# Nanobody design against a cyanobacterial HigB toxin

The target is a type II toxin-antitoxin system HigB family toxin from Cyanophyceae.

Target sequence: MHLISVGKLIKAAAQYPNTVEIVKNFAKKVENSNWRNLIDVQADYPSAEAVGRFTVFNIKGNRYRLILAIDYESQVASFKYFLNHADYSKDEWKNDPHY

Starting nanobody, numbered sequentially: DVQLVESGGGVVQPGGSLRLSCVASGYTSSIYILGWYRQAPGKEREKVAHIVVDGHIRYADSAKGRFTISRDESKNTVYLQMNSLRPEDTAAYYCRATIFPPYVYYWGQGTLVTVSS

Predicted structure:
């Protein structure tokens, strides 16, 4: 599936230590995947969950959250947020008009 | 709302070419995919090609090597150049816009393509 805004994802992750290679590998995994639904996502990322219209991934255990909008029909995903645990827990990202 | 108007359909002989156009108007700033679909008589509607807002392009297997999708962002227009047309390409061709979010789709009325001797 095609991932929009990979450059923005890498830039967002780079503000935290030792994240850039992990998110590059995550982006490659998304590009090489043909997820039809959340079940397919969870086969690769068991802790992934749908929250509103977004899909939330754990990065480095519970330290970070990577948030995508996934269009399964078109096989296109968009990067939305990369947040540490504290900022994720504030739920401010749920104010996104696309949530 | 988004309105889509297709044009460029017609009758051509096998091996011929057509260029379809689709002009998007209205609330176009949220479009992240523009695509072409087709429906032959008695068949289900199928994807032909799409172009993503970042320029990424995807083709159905039936279109690869013969069809080219392109976009003119200044005119909110997407094109489908169809070459080496075959009788099995005969269908109504529909433009579709995909709005972010939550995958809301807008369809044009379609343009008819007939490939026959």
């Amino acid at each position: 599936m095609h991932l929009i805004s990979v450059g923005k994802l890498i830039k967002a992750a780079a503000q935290y230590p030792n994240t850039v290679e992990i998110v590059k590998n995550f982006a490659k995994k998304v590009e090489n995947s043909n997820w039809r639904n959340l079940i397919d996502v969870q086969a690769d990322y068991p802790s992934a969950e749908a929250v509103g219209r977004f899909t939330v991934f754990n990065i480095k255990g519970n330290r970070y959250r990577l948030i995508l909008a996934i269009d399964y029909e078109s096989q296109v995903a968009s990067f939305k947020y990369f947040l540490n645990h504290a900022d994720y827990s504030k739920d401010e990202w749920k104010n996104d008009p696309h949530y | 709302d988004v309105q889509l108007v297709e044009s460029g359909g017609g009758v051509v002989q096998p091996g011929g070419s057509l260029r379809l156009s689709c002009v998007a108007s209205g609330y176009t700033s949220s479009i992240y995919i523009l695509g072409w679909y087709r429906q032959a008589p008695g068949k289900e509607r199928e994807k032909v090609a799409h172009i993503v807002v970042d320029g990424h392009i995807r083709y159905a297997d039936s279109a690869k090597g013969r069809f080219t999708i392109s976009r003119d962002e200044s005119k909110n227009t997407v094109y489908l150049q169809m070459n080496s047309l075959r009788p099995e390409d005969t269908a109504a061709y529909y433009c579709r816009a995909t709005i972010f979010p939550p995958y809301v789709y807008y369809w044009g009325q379609g343009t008819l393509v007939t490939v026959s001797s």

All structures and binding outcomes here come from computer modelling, not from measurement.

## CDR2 and the charged contacts of CDR3

Q: Trial 1 makes V52S+D54I in the starting nanobody, which serves as the template until a variant outranks it. Binder V52 rests against target H2 and I4, while binder D54 touches and hydrogen-bonds to H2. Is the variant predicted to bind better?

A: No, far worse. The model cannot place it confidently on the target. Losing nonpolar contact at 52 or the hydrogen bond at 54 could be responsible, but the paired changes cannot be separated.

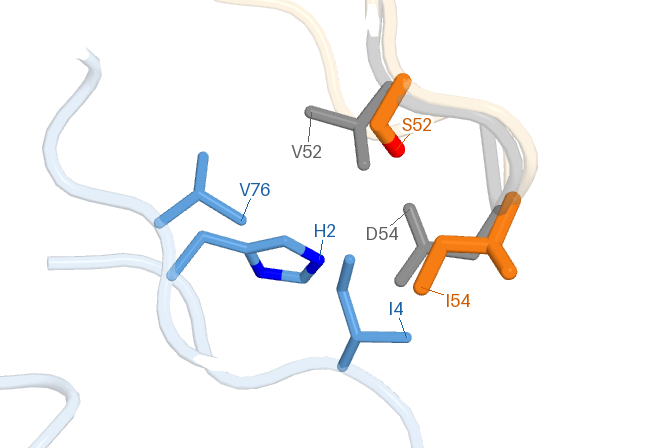
V52S+D54I, overlaid on the template's pose near target H2, I4 and V76, with old side chains gray, new ones orange and target residues blue. These views use one predicted model apiece and draw its polar contacts as dashes; some don't hold up in repeat predictions, and the text doesn't count them.

Q: Trial 2 makes R96Q in CDR3. The arginine forms a salt bridge with target E73 and a hydrogen bond with target S74. What is the predicted effect?

A: Decline, and a large one. Q96 holds no lasting contact, although binder Y105 gains a hydrogen bond to target D71. Shorter and neutral, glutamine probably cannot replace the charge pairing.

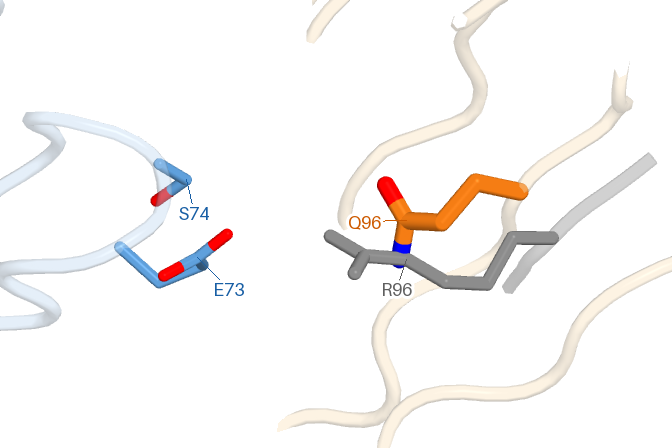
R96Q beside target E73 and S74.

Q: Trial 3 makes P102R+Y105R in CDR3. The proline only grazes target R53, and the tyrosine grazes target D71 and E73. What would you expect this to do to binding?

A: Probably strengthen it, and this becomes the template. R105 forms salt bridges with both acids, and the backbone of R102 hydrogen-bonds to R53. Binder Y32 loses its hydrogen bond to D71 but reaches target I4. Positive charge plausibly suits the acidic patch, though neither change is tested alone.

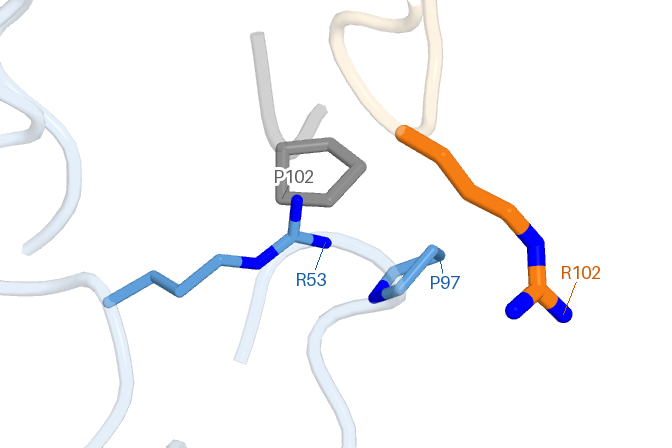
P102R near target R53 and P97, with the old binder overlaid on the new pose.

## CDR1 and CDR2 against the target's strands

Q: Trial 4 makes I33P in CDR1, where the isoleucine lies against target V76. Does the modelled binder hold on more or less tightly?

A: Much less tightly, it seems, and no reliable binding arrangement emerges. Proline restricts the backbone and lacks an amide hydrogen, so it may distort this region as well as remove a hydrophobic contact.

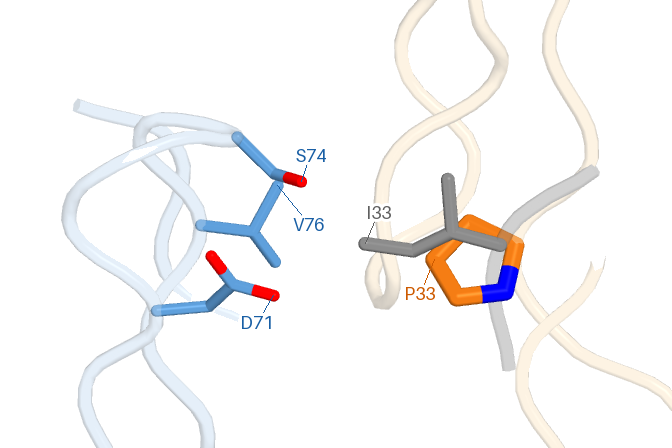
I33P, overlaid on the template's pose near target D71, S74 and V76.

Q: Trial 5 makes Y32L in CDR1. The tyrosine now touches target I4 and S78. Is this predicted to be a better binder than the template?

A: Yes, and it is carried forward. L32 keeps the I4 contact, and binder F100 gains contacts with target A69, K80 and H98. Hydrogen bonds from binder R96 to target S74 and from binder R102 to target R53 drop out. The smaller leucine may leave CDR3 room to settle.

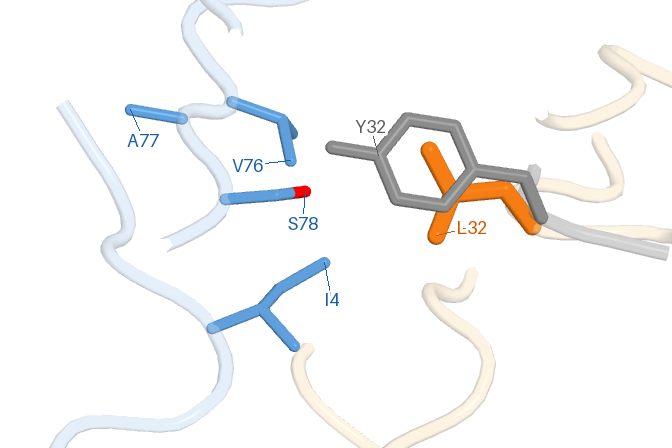
Y32L near target I4, V76, A77 and S78.

Q: Trial 6 makes H56Y in CDR2, where the histidine leans on target H2. Which word describes the predicted effect?

A: None. Tyrosine leans on H2 too, suggesting that either ring will serve. The template keeps H56.

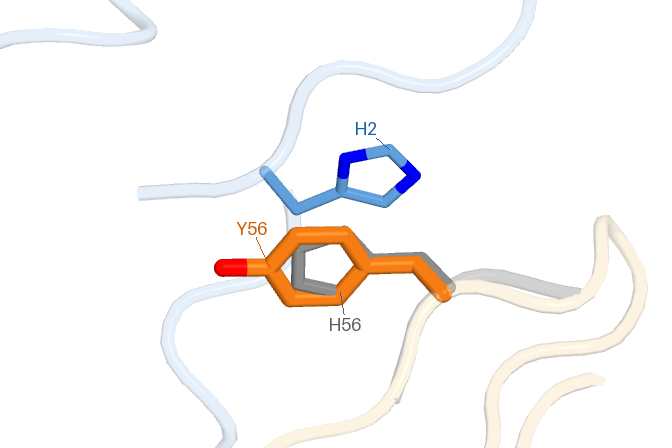
H56Y beside target H2.

## The CDR3 tip and CDR2

Q: Trial 7 makes P101G in CDR3. The proline nestles against target P97 and H98. What, if anything, should happen to binding?

A: It is predicted to weaken sharply. G101 merely brushes target R53, and binder R102 and Y103 both lose contacts with H98. Proline probably supplies both a packing surface and the stiffness that positions its neighbours.

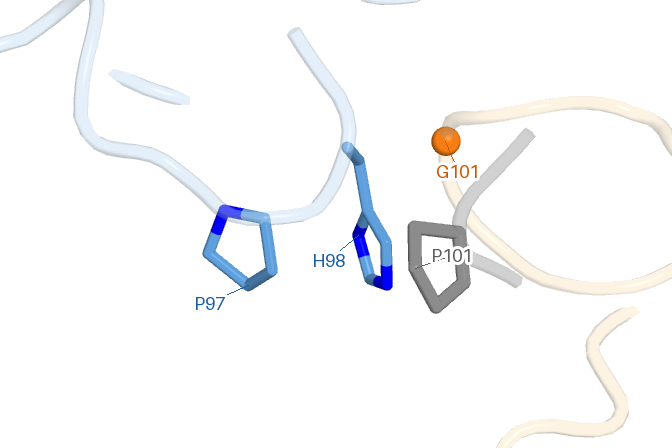
P101G near target P97 and H98.

Q: Trial 8 makes R96S+Y103I in CDR3. Binder R96 pairs with target E73. Binder Y103 contacts target A69, I70, D71 and H98, and hydrogen-bonds to the A69 backbone. Is modelled binding tighter or looser?

A: Far looser, it seems. S96 has no stable partner, I103 retains only I70 and D71, and binder F100 shifts away from target K80 and H98. Trial 2 suggests that losing the arginine could suffice, so the isoleucine's share is unknown.

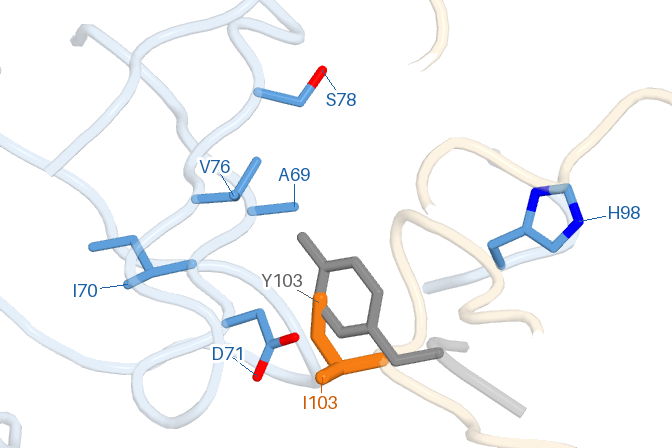
Y103I near target A69, I70, D71, V76, S78 and H98.

Q: Trial 9 makes Y103F, removing the hydroxyl from the ring that contacts target A69, I70, D71 and H98. Does the model prefer it to the template?

A: Yes, and it becomes the template. F103 keeps those contacts without the hydrogen bond to the A69 backbone. The ring seems to be what matters. The contacts do not explain the gain, though burying a hydroxyl may cost more than its bond repays.

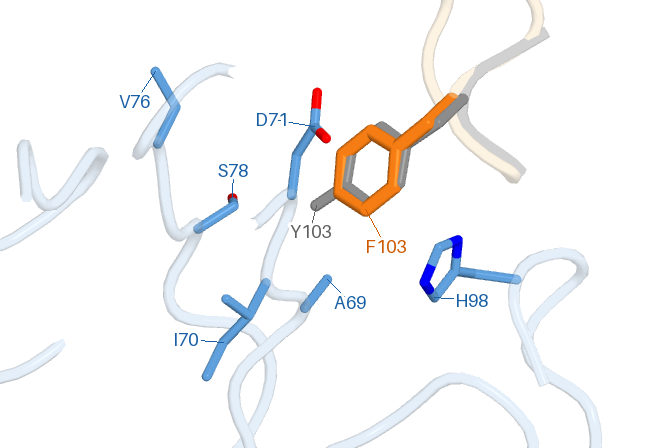
Y103F near target A69, I70, D71, V76, S78 and H98.

Q: Trial 10 makes H50N+D54N in CDR2. Binder H50 sits against target S74, and binder D54 hydrogen-bonds to target H2. How would you sum up the predicted effect?

A: A steep decline, with no dependable model of the complex. Asparagine removes the ring at 50 and the charge at 54. Both trials that replace D54 fare badly, hinting that it matters, but each includes another change.

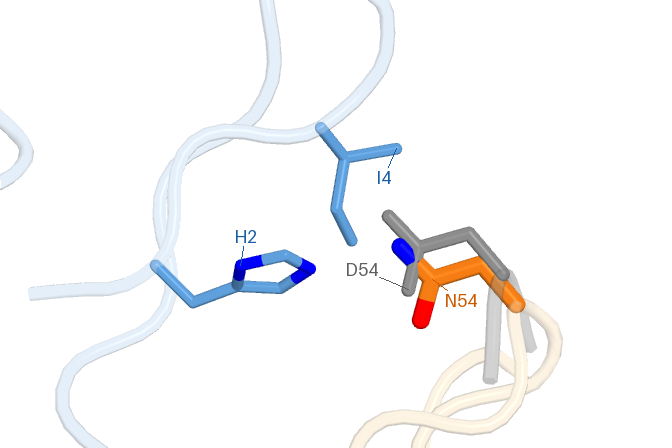
D54N near target H2 and I4.

Q: Trial 11 tries H56Y again, now with F103 in the template. Binder H56 still touches target H2. What would you expect for binding?

A: Probably no real difference. Tyrosine again makes the same contact and seems to add nothing, so H56 stays.

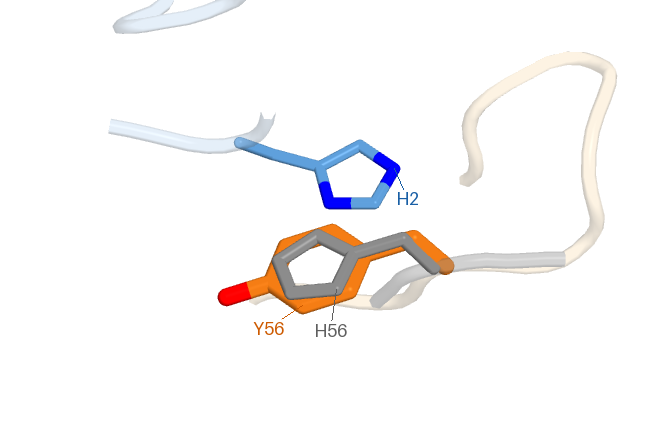
H56Y next to target H2.

## CDR3 positions 98 to 103 and CDR2 position 57

Q: Trial 12 makes R102Q+F103S. Binder R102 lies against target R53, despite their like charges, and makes hydrogen bonds involving the backbone with target P97 and H98. Binder F103 covers target A69 to D71 and H98. Is the predicted grip firmer or weaker?

A: Much weaker. The loop rearranges: Q102 hydrogen-bonds to the target I70 backbone, S103 touches R53, and binder P101 leaves P97 and H98. Any relief of charge repulsion is apparently outweighed by lost packing, though neither change is isolated.

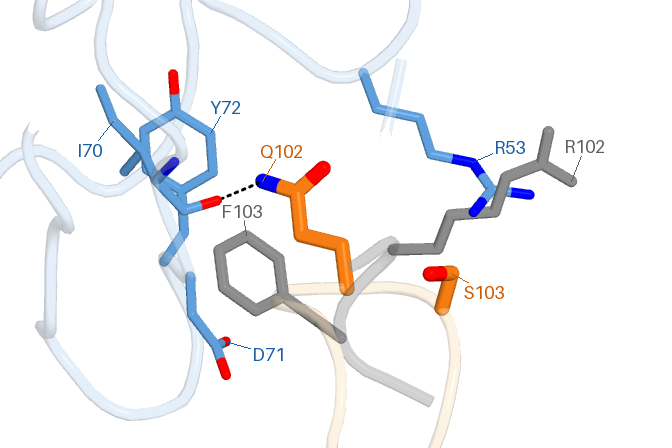
R102Q+F103S near target R53, I70, D71 and Y72, with the old binder overlaid on the new pose.

Q: Trial 13 makes P101G+F103L. The proline meets target P97 and H98, and the phenylalanine spans target A69 to D71 and H98. Is this a better binder in the model?

A: No, a far poorer one. G101 makes only glancing contacts, and L103 keeps just D71. P101G is already damaging in trial 7, so leucine's contribution is uncertain, although it covers less surface than the ring.

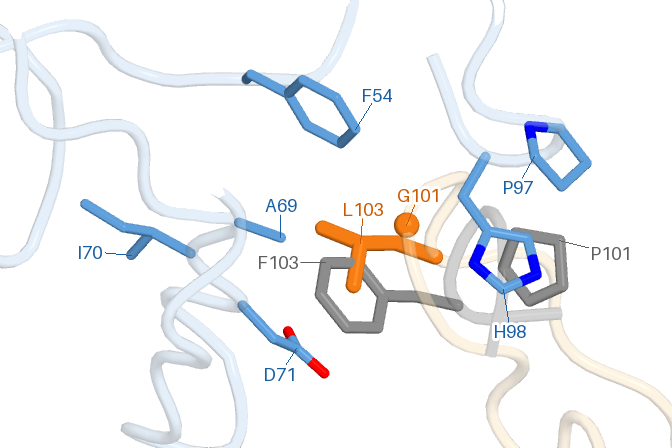
P101G+F103L near target F54, A69, I70, D71, P97 and H98.

Q: Trial 14 makes F103Q alone, replacing the ring that lies on target A69 to D71 and H98. What is the predicted consequence, in brief?

A: A large decline. Q103 hydrogen-bonds to the target I70 backbone and touches D71, but loses A69 and H98. Binder F100 also leaves target K80 and H98. A flexible polar chain apparently cannot substitute for a broad, flat ring.

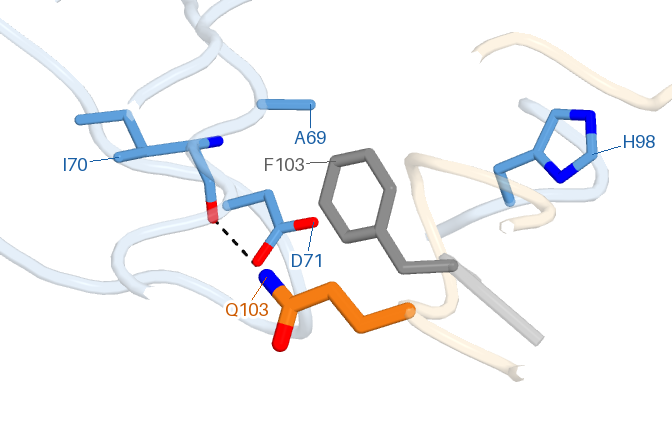
F103Q near target A69, I70, D71 and H98.

Q: Trial 15 makes I57T in CDR2, at a residue with no persistent target contact. What should this do to binding?

A: Probably nothing. Threonine makes no persistent contact either, which likely explains the tie. The template keeps I57.

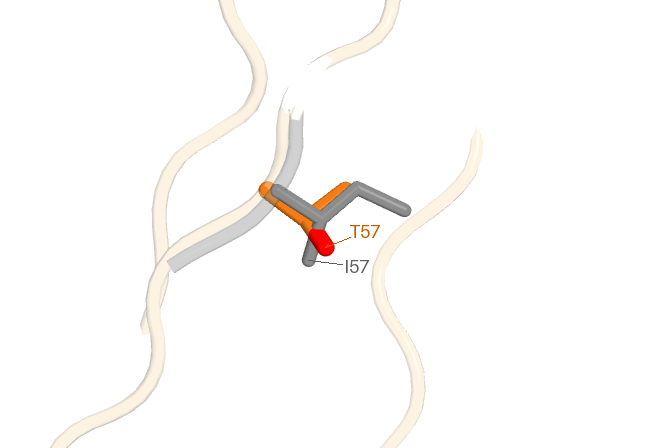
I57T, with no target residue near enough to be drawn.

Q: Trial 16 makes T98Q in CDR3, where the threonine just skims target D71. Does the modelled binder attach more or less strongly?

A: Much less strongly, it seems. Q98 gains a hydrogen bond to D71, but binder L32 loses target I4 and binder F100 loses target H98. The longer side chain may push its neighbours out of place.

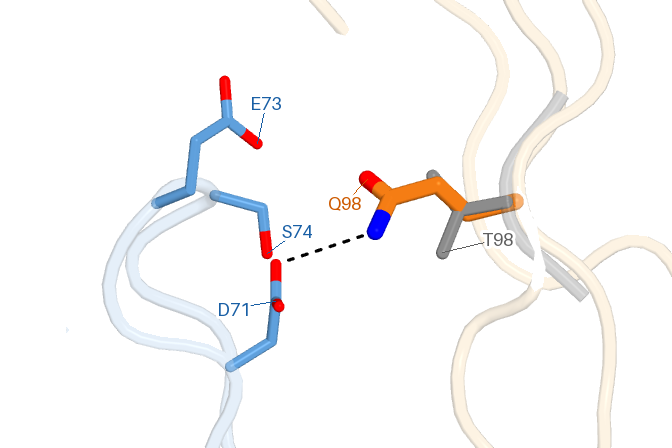
T98Q near target D71, E73 and S74.

## What the target wants from a binder

The best design comes from trial 9 and carries Y32L+P102R+Y103F+Y105R. It is predicted to bind far better than the starting nanobody, with a confidently modelled interface.

Final sequence: DVQLVESGGGVVQPGGSLRLSCVASGYTSSILILGWYRQAPGKEREKVAHIVVDGHIRYADSAKGRFTISRDESKNTVYLQMNSLRPEDTAAYYCRATIFPRFVRYWGQGTLVTVSS

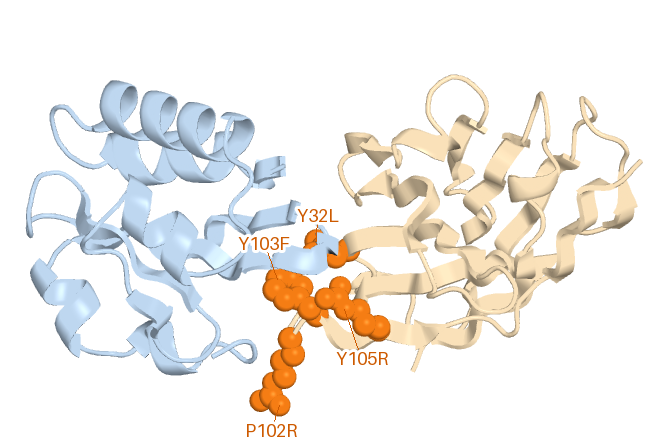
The final complex, with the target pale blue, the binder pale orange and side chains that differ from the start as orange spheres.

The predictions favor positive charge facing target D71 and E73. Binder R96 pairs with E73, while R105, introduced together with R102, reaches both acids.

They also favor a firm, nonpolar CDR3 tip. Binder F100 covers target A69, K80 and H98, and binder P101 meets target P97 and H98. Position 103 does best with an aromatic ring across target A69 to D71, phenylalanine ahead of tyrosine.

Along the target's strands, they favor binder L32 against target I4 and I33 against target V76. In CDR2, binder H50, V52 and D54 are best retained, although they are only tested in pairs. Position 56 accepts histidine or tyrosine, and 57 accepts isoleucine or threonine.

The predictions argue against neutralizing binder R96, placing proline at 33 or glycine at 101, and putting glutamine at 98 or 103. At those last two positions, a new hydrogen bond does not appear to repay the packing that is lost.